Client: Which surface of the target does the binder cover? The target is an iron-sulfur cluster assembly accessory protein from a Gammaproteobacteria bacterium, and the binder is an antibody Fv with a heavy chain (HC) and a light chain (LC).
Target sequence: MLTITADAAAFIRQSAEQGNAQGLSLRVAAQRKESGEIEYAIGFDEATDDDIEFKTADVKVIVSPVYADLLQNCVMDYAEITPGERRIIFMNPNDPAYVPPTNVSGDVPQK
Starting binder, HC then LC: VH: EVQLVESGGGLVQPGGSLRLSCAASGYTLTNAIIHWVRQAPGKGLEWVARVDNSTLATSYNQKFKGRFTLSVDNSKNTAYLQMNSLRAEDTAVYYCARYGLYWWGQGTLVTVSS VL: DIQMTQSPSSLSASVGDRVTITCRSSQSLEKVPGIHLLHWYQQKPGKAPKLLIYTASNLLSGVPSRFSGSGSGTDFTLTISSLQPEDFATYFCSQDLNFPFTFGQGTKVEIK

Here is the predicted structure of the unmutated complex.
Amino acid sequence: MLTITADAAAFIRQSAEQGNAQGLSLRVAAQRKESGEIEYAIGFDEATDDDIEFKTADVKVIVSPVYADLLQNCVMDYAEITPGERRIIFMNPNDPAYVPPTNVSGDVPQK
Amino acid sequence: EVQLVESGGGLVQPGGSLRLSCAASGYTLTNAIIHWVRQAPGKGLEWVARVDNSTLATSYNQKFKGRFTLSVDNSKNTAYLQMNSLRAEDTAVYYCARYGLYWWGQGTLVTVSS
Amino acid sequence: DIQMTQSPSSLSASVGDRVTITCRSSQSLEKVPGIHLLHWYQQKPGKAPKLLIYTASNLLSGVPSRFSGSGSGTDFTLTISSLQPEDFATYFCSQDLNFPFTFGQGTKVEIK
């Protein structure tokens, strides 16, 4: 399942207030490119009947069954990427572009 | 809405082979990551393996390495678990699952008995 | 492999009782600060498991609010605040921090 850190949730709630979207859910979308890398999109939206709806860190989140598997075991964080710059990031073991922290024992068997 | 149906279970002798199927409906397996989990009668759950259908990357529980093989046929919207060199202790209900074990099929029973 | 140990193995309770089930892992399940890859499933006879709680404390949509999860690191708890007839089932904890994914041995909740 996709999860959201407390820092990301706080940023999302603030963004919803500033954008007048407090009544909407956070849509997290993903698409696998031909390279195998995952491209992400986030926004505020109304749930449809087909959406997976869940609440994490007091944020209502929706994902589609079309791409939900791409987000399994993914953590969405709001983190400092370079000094003084914070942005939404996706720590996603299903994304070839993701470099896990040192000492991660993610035992991916052979290909 | 997401539906997974396992099939191909049955009675097989020790040392035999069996191929299980996990058929999807409603949504294609194109972006799916398919897990297999088994449960021996009256026992707990045991994770078997997974396949990422888009990259074809696989992960196996070492307990089954060399005996079980995953594959996918996108034209049939179906994932497969090939089981070889079966033993009595492989007797279980086998489930397929998606989205980190959120969606489960109903399971198919495999009985390995001499 | 991460070992998952549940306690108790079974319990008998009456409708309206508060039920507590514990799960201990052989190593920390914390992936990042505040997120523990520990999940709780309910299973009824002849049926597939159903996810109730993910990441220790997050209830799935449609799961009754009498279910709650807590804990951190290696020690986790599932609580049913007022047991209902439909809650008599077997409960499993699981981890998906590392391969192989592993489950607790289960806790059977029976009618008293």

Consultant: It covers a mixed surface. Target M1, I52, P65 and A68 offer greasy contacts, target D50 and D69 carry negative charge, and target R32 and K55 carry positive charge. HC reaches the D50, P65 to Q72 and R32 regions, while LC lies over T3, T5, F54, K55, N73, V75 and M91. Nothing here has been measured in the laboratory: structures and effects alike are computed. Numbering runs sequentially along each chain.

Client: Trial 1 is HC R98N, in CDR-H3. How does it fare?

Consultant: The predicted effect is strongly negative, so the starting design remains the incumbent. HC R98 forms a salt bridge with target D69 and an H-bond to the backbone of target P65. The model places N98 too uncertainly to read its contacts. Asparagine is shorter and uncharged, so losing the charge pairing is a likely reason.

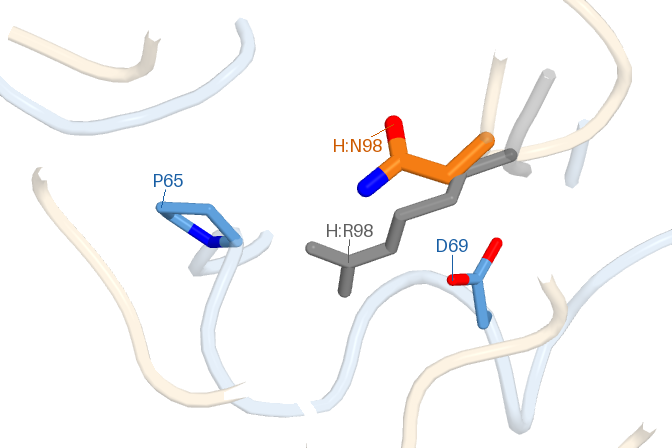
HC R98N beside target P65 and D69, with the old side chain gray, the new one orange and the target residues blue. These views use one predicted model apiece and draw its polar contacts as dashes; a bond that most other predictions lack is treated as absent in the text.

Client: Trial 2 is HC Y102L, also in CDR-H3. Above or below the incumbent?

Consultant: Below, by prediction, and the incumbent stays. Both Y102 and L102 touch target M1 and I52, so the direct contacts are kept. Elsewhere, HC R98 loses its H-bond to the backbone of target P65. Leucine supplies grease but neither an aromatic ring nor a hydroxyl, which may be why it falls short.

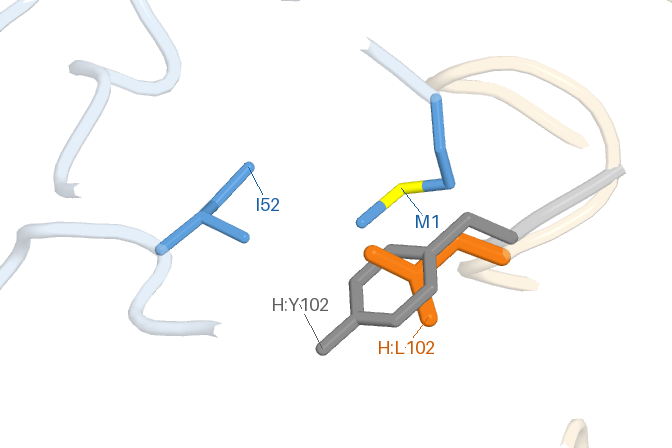
HC Y102L beside target M1 and I52.

Client: Trial 3 is HC Y102F, at the same position. What does the prediction say?

Consultant: This mutation scores below the incumbent, which is unchanged. F102 keeps the ring and still rests against target M1 and I52. Only the hydroxyl is gone, so that polar group probably matters, although the listed contacts don't show how.

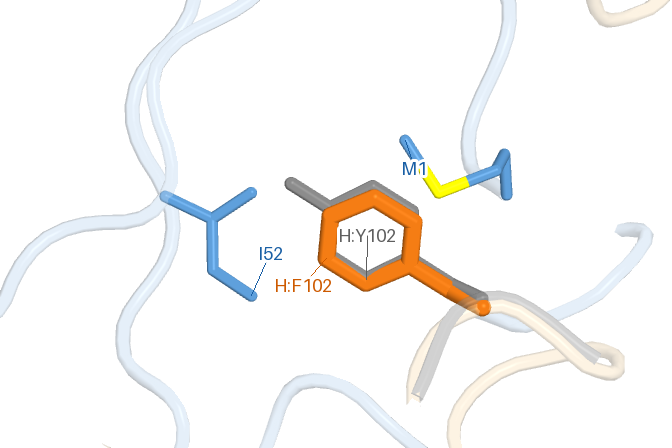
HC Y102F beside target M1 and I52.

Client: Trial 4 pairs neighbours in CDR-H3, HC Y99Q + HC G100T. What happens?

Consultant: The pair has a negative predicted effect and isn't carried forward. Y99 touches target M1, I52, V63, A68 and Q72, and its side chain H-bonds to the backbone of target L2. Q99 keeps only M1 and A68 of those packing contacts, though it gains an H-bond to the backbone of A68. T100 adds a side-chain H-bond to target Q72. Losing the large aromatic surface plausibly hurts, but the trial can't separate the two mutations.

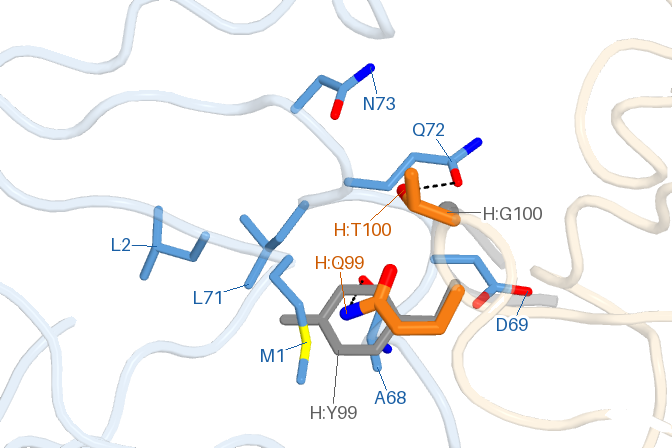
HC Y99Q + HC G100T beside target M1, L2, A68, D69, L71, Q72 and N73.

Client: Trial 5 is HC Y27A + LC T55V, in CDR-H1 and CDR-L2. Where does it land?

Consultant: Far below the incumbent, by prediction, so the incumbent holds. HC Y27 H-bonds to target D50 and lies against D50, P65 and V66; LC T55 touches target T3. Neither replacement is placed reliably. Alanine is too small to replace tyrosine's contacts, a probable factor, but the blame can't be divided between the chains.

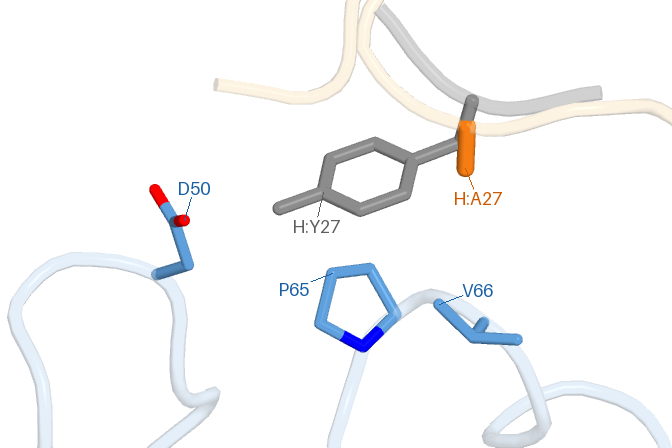
HC Y27A beside target D50, P65 and V66.

Client: Trial 6 is HC Y27I + LC F99L, the second mutation being in CDR-L3. Does the prediction favor it?

Consultant: No, the predicted effect is strongly negative, and the incumbent stays. I27 still covers target P65 and V66 but loses both the H-bond and the packing at D50. HC N31 also loses its H-bond to the backbone of V66. LC position 99 has no steady target contact before or after. Isoleucine's lack of a polar group is a likely handicap, though the mutations came together.

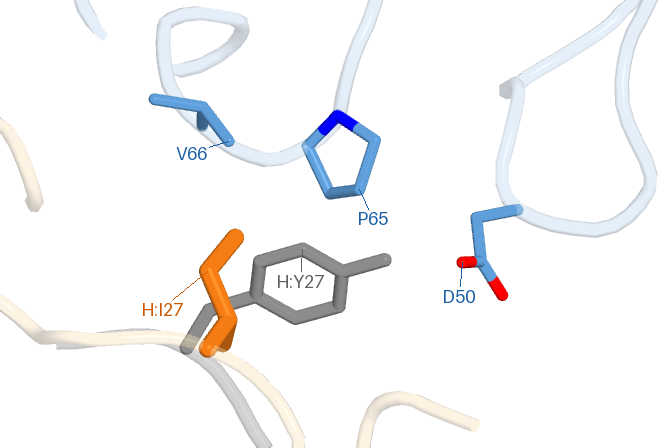
HC Y27I beside target D50, P65 and V66.

Client: Trial 7 is HC N31D, in CDR-H1. What is its effect?

Consultant: Strongly negative, by prediction, with no change of incumbent. N31 H-bonds to the backbone of target V66 and touches target L70. D31 keeps L70 but loses the H-bond. The neutral amide apparently suits this spot better than a negative charge of similar size.

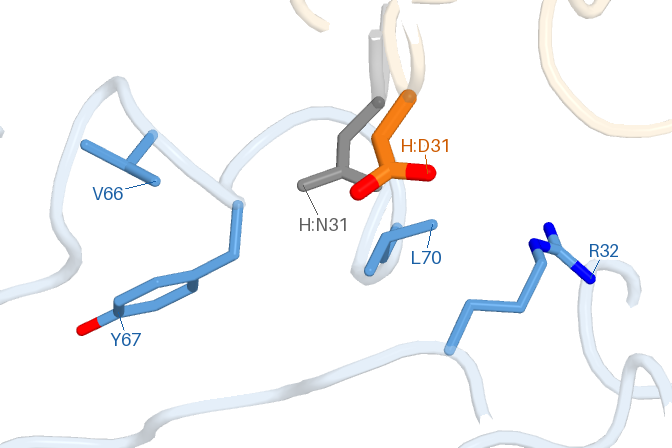
HC N31D beside target R32, V66, Y67 and L70.

Client: Trial 8 is LC K31P + LC N58D, in CDR-L1 and CDR-L2. How does that compare?

Consultant: It scores above the incumbent in the predictions and becomes the new incumbent. K31 H-bonds to the backbone of target N73 and touches V75; P31 has no steady contact, while LC L37 gains one with N73. N58 and D58 both sit only marginally near target K55 and T56. A negative charge near K55 could help, but the gain belongs to the pair.

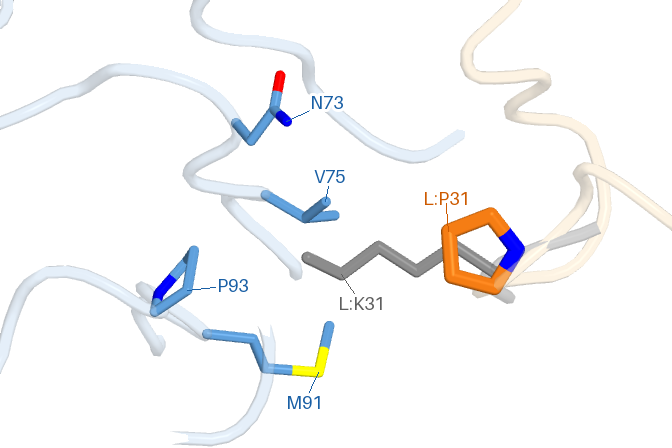
LC K31P beside target N73, V75, M91 and P93.

Client: Trial 9 adds LC L29V, in CDR-L1. Up or down?

Consultant: Up: the predicted effect is positive, and the incumbent now carries V29 as well. Neither L29 nor V29 has a steady contact with the target, and no other contact changes. Valine is a smaller greasy side chain, but the contacts don't explain the gain.

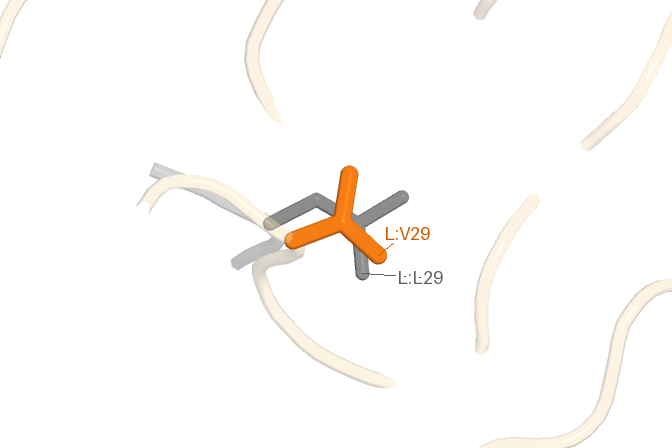
LC L29V, with no target residue close enough to be drawn.

Client: Trial 10 is HC T55W + HC Y99N, in CDR-H2 and CDR-H3. What is the result?

Consultant: The pair is predicted to score far below the incumbent, which stays. W55 keeps target R32 and adds contacts with G36, P96 and P109. N99 keeps A68 and the backbone H-bond to D69, but loses M1, I52, Q72 and the H-bond to the backbone of L2. The larger tryptophan surface evidently doesn't rescue the pair; losing the tyrosine ring is a plausible cause, not an isolated one.

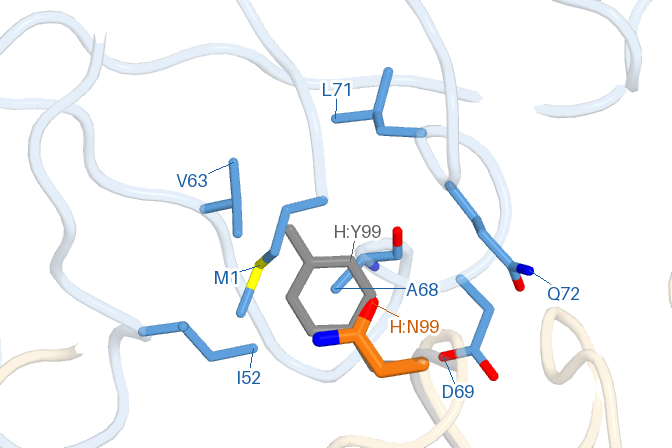
HC Y99N beside target M1, I52, V63, A68, D69, L71 and Q72.

Client: Trial 11 is HC R98H, back in CDR-H3. Does histidine serve there?

Consultant: Not in the predictions: it scores far below, and the incumbent is kept. R98 still has its salt bridge with target D69 and H-bond to the backbone of P65, whereas H98 has no dependable placement. Histidine is shorter and usually carries little positive charge, so it is probably a weak partner for D69.

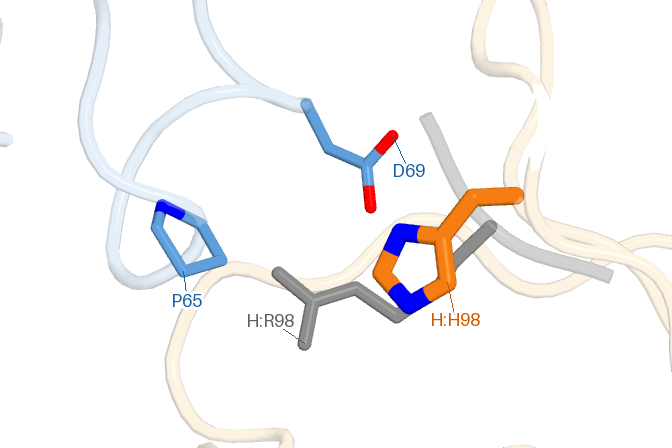
HC R98H beside target P65 and D69.

Client: Trial 12 is HC Y27S, on its own. What does it do?

Consultant: The predicted effect is strongly negative, and the incumbent remains. S27 makes an H-bond to the backbone of target P65 and touches that residue, but gives up D50 and V66. HC N31 loses its H-bond to the backbone of V66 too. With no second mutation involved, this ties a large loss to position 27; serine's small size is a likely reason.

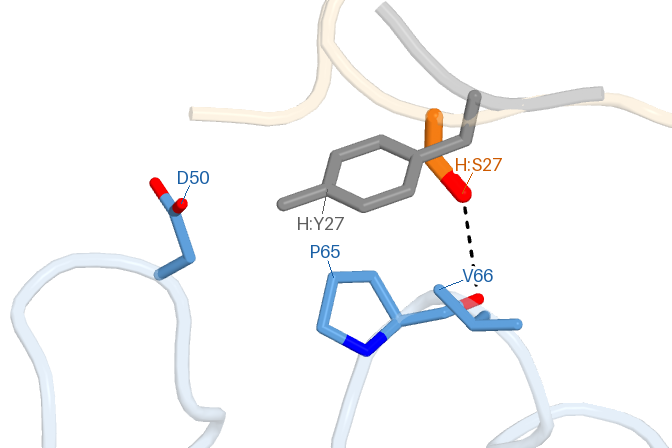
HC Y27S beside target D50, P65 and V66.

Client: Trial 13 is HC A32S + LC Y54F, in CDR-H1 and the LC framework. Better or worse?

Consultant: Worse, by prediction, so nothing is carried forward. HC position 32 stays at the edge of target D69. LC Y54 touches target M1 and F54 and H-bonds to the backbone of K55; F54 in LC loses that H-bond while adding T3 and T56. The missing hydroxyl may cost more than the added packing returns, but the pair leaves this unsettled.

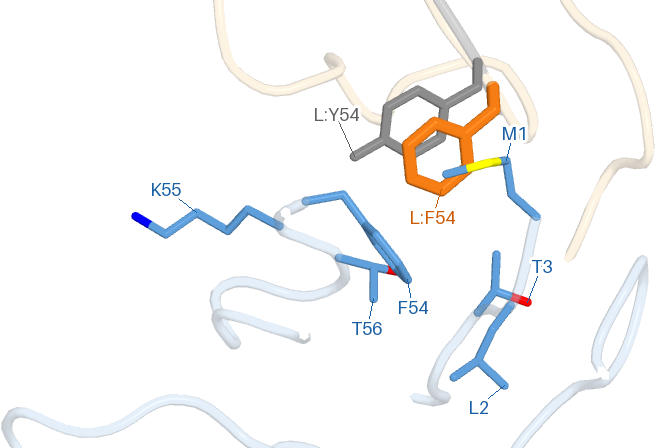
LC Y54F beside target M1, L2, T3, F54, K55 and T56.

Client: Trial 14 is LC D58E + LC N98I, in CDR-L2 and CDR-L3. How does it rank?

Consultant: Above: the predicted effect is positive, and this pair joins the incumbent. E58 now settles against target K55, where D58 was only marginal. Position 98 has no steady target contact either way. Glutamate keeps the negative charge on a longer side chain, which plausibly suits the lysine, though I98 may share the credit.

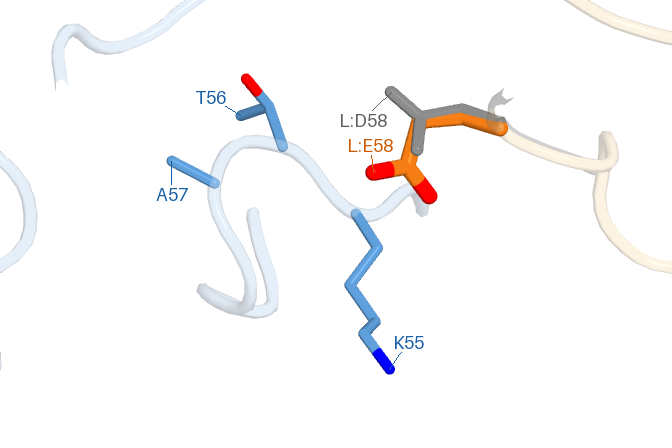
LC D58E beside target K55, T56 and A57.

Client: Trial 15 is HC A32D + LC L97P, in CDR-H1 and CDR-L3. What follows?

Consultant: A strongly negative predicted effect, and the incumbent stands. A32 lies at the edge of target D69, and L97 has no steady target contact. Neither new residue is positioned with confidence. Putting a negative charge near D69 probably brings repulsion, but the proline could also be responsible.

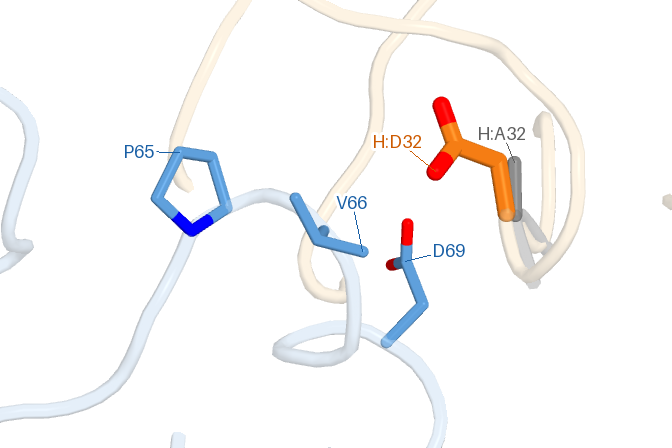
HC A32D beside target P65, V66 and D69.

Client: Trial 16 is LC I98V, in CDR-L3. Does it shift anything?

Consultant: Hardly: it scores level with the incumbent in the predictions, which therefore keeps I98. V98 gains a contact with target G106 that I98 lacks, yet this brings no predicted advantage. The two side chains are similarly greasy, which fits the tie.

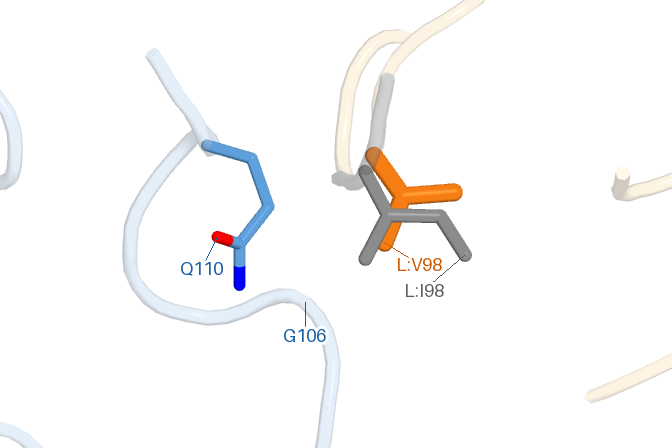
LC I98V beside target G106 and Q110.

Client: Trial 17 is HC Y27V + LC T55N, in CDR-H1 and CDR-L2. Where does it score?

Consultant: Far below, by prediction, leaving the incumbent in place. V27 retains target V66 but loses P65 and the H-bond to D50. N55 makes a firmer contact with target T3 than T55 does. Valine can't replace tyrosine's polar contact, a likely contributor within this pair.

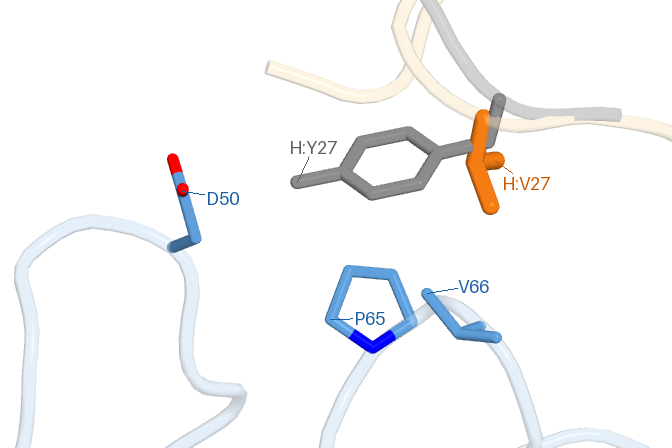
HC Y27V beside target D50, P65 and V66.

Client: Trial 18 is HC S54V + HC Y102R, in CDR-H2 and CDR-H3. What is the verdict?

Consultant: The predicted effect is strongly negative, and the incumbent is unchanged. S54 H-bonds to target R32; V54 only touches it. R102 rests on target M1, while HC Y27 loses its H-bond to D50 and its contact with P65. Swapping a polar partner of R32 for a greasy one may hurt, but the two mutations can't be told apart.

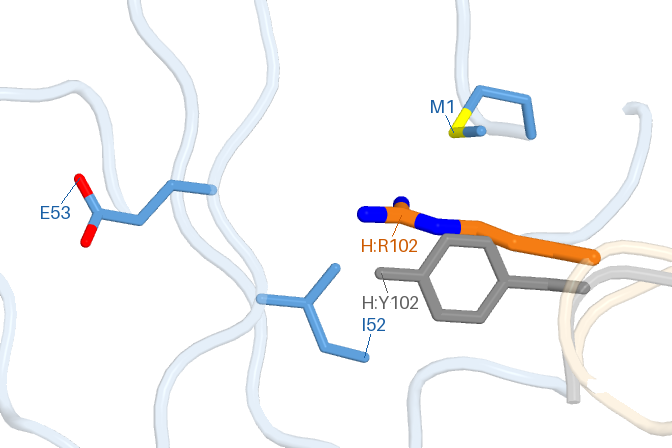
HC Y102R beside target M1, I52 and E53.

Client: Which design finishes as the overall best?

Consultant: The incumbent from trial 14, carrying LC L29V + K31P + N58E + N98I relative to the start. It is predicted to score far above the starting design.
Final binder, HC then LC: VH: EVQLVESGGGLVQPGGSLRLSCAASGYTLTNAIIHWVRQAPGKGLEWVARVDNSTLATSYNQKFKGRFTLSVDNSKNTAYLQMNSLRAEDTAVYYCARYGLYWWGQGTLVTVSS VL: DIQMTQSPSSLSASVGDRVTITCRSSQSVEPVPGIHLLHWYQQKPGKAPKLLIYTASELLSGVPSRFSGSGSGTDFTLTISSLQPEDFATYFCSQDLIFPFTFGQGTKVEIK

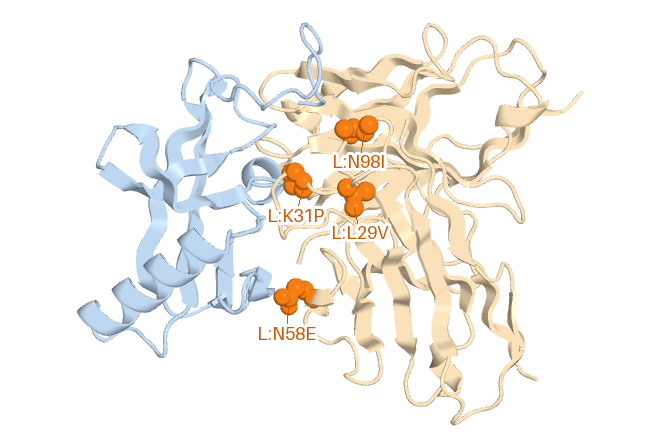
The whole final complex, with the target pale blue, the binder pale orange and the side chains that differ from the start as orange spheres.

Client: So what does this target want from a binder?

Consultant: The predictions favor an HC that keeps its main anchors. Position 98 wants arginine for target D69; neutral or weakly charged substitutes fare badly. Position 27 wants tyrosine, which combines a broad surface over P65 and V66 with an H-bond to D50. Small or purely greasy replacements all score far below, though only serine was tried alone. Position 31 wants asparagine, not aspartate.

Tyrosine is also favored at HC 102, where leucine and phenylalanine each lose ground alone, and probably at HC 99, whose replacements were tested only in pairs. Near target R32, keeping the polar HC S54 looks prudent, but its one replacement came with another mutation.

On LC, an acidic side chain at position 58 suits target K55, with glutamate making the firmer modelled contact. Isoleucine and valine are equivalent at LC 98, and valine is preferred at LC 29 for reasons the contacts don't reveal. Keeping tyrosine at LC 54 is sensible but less certain. Above all, avoid removing the charge at HC 98, shrinking HC 27, or adding negative charge at HC 31; at HC 32, near target D69, an acid is a probable risk too.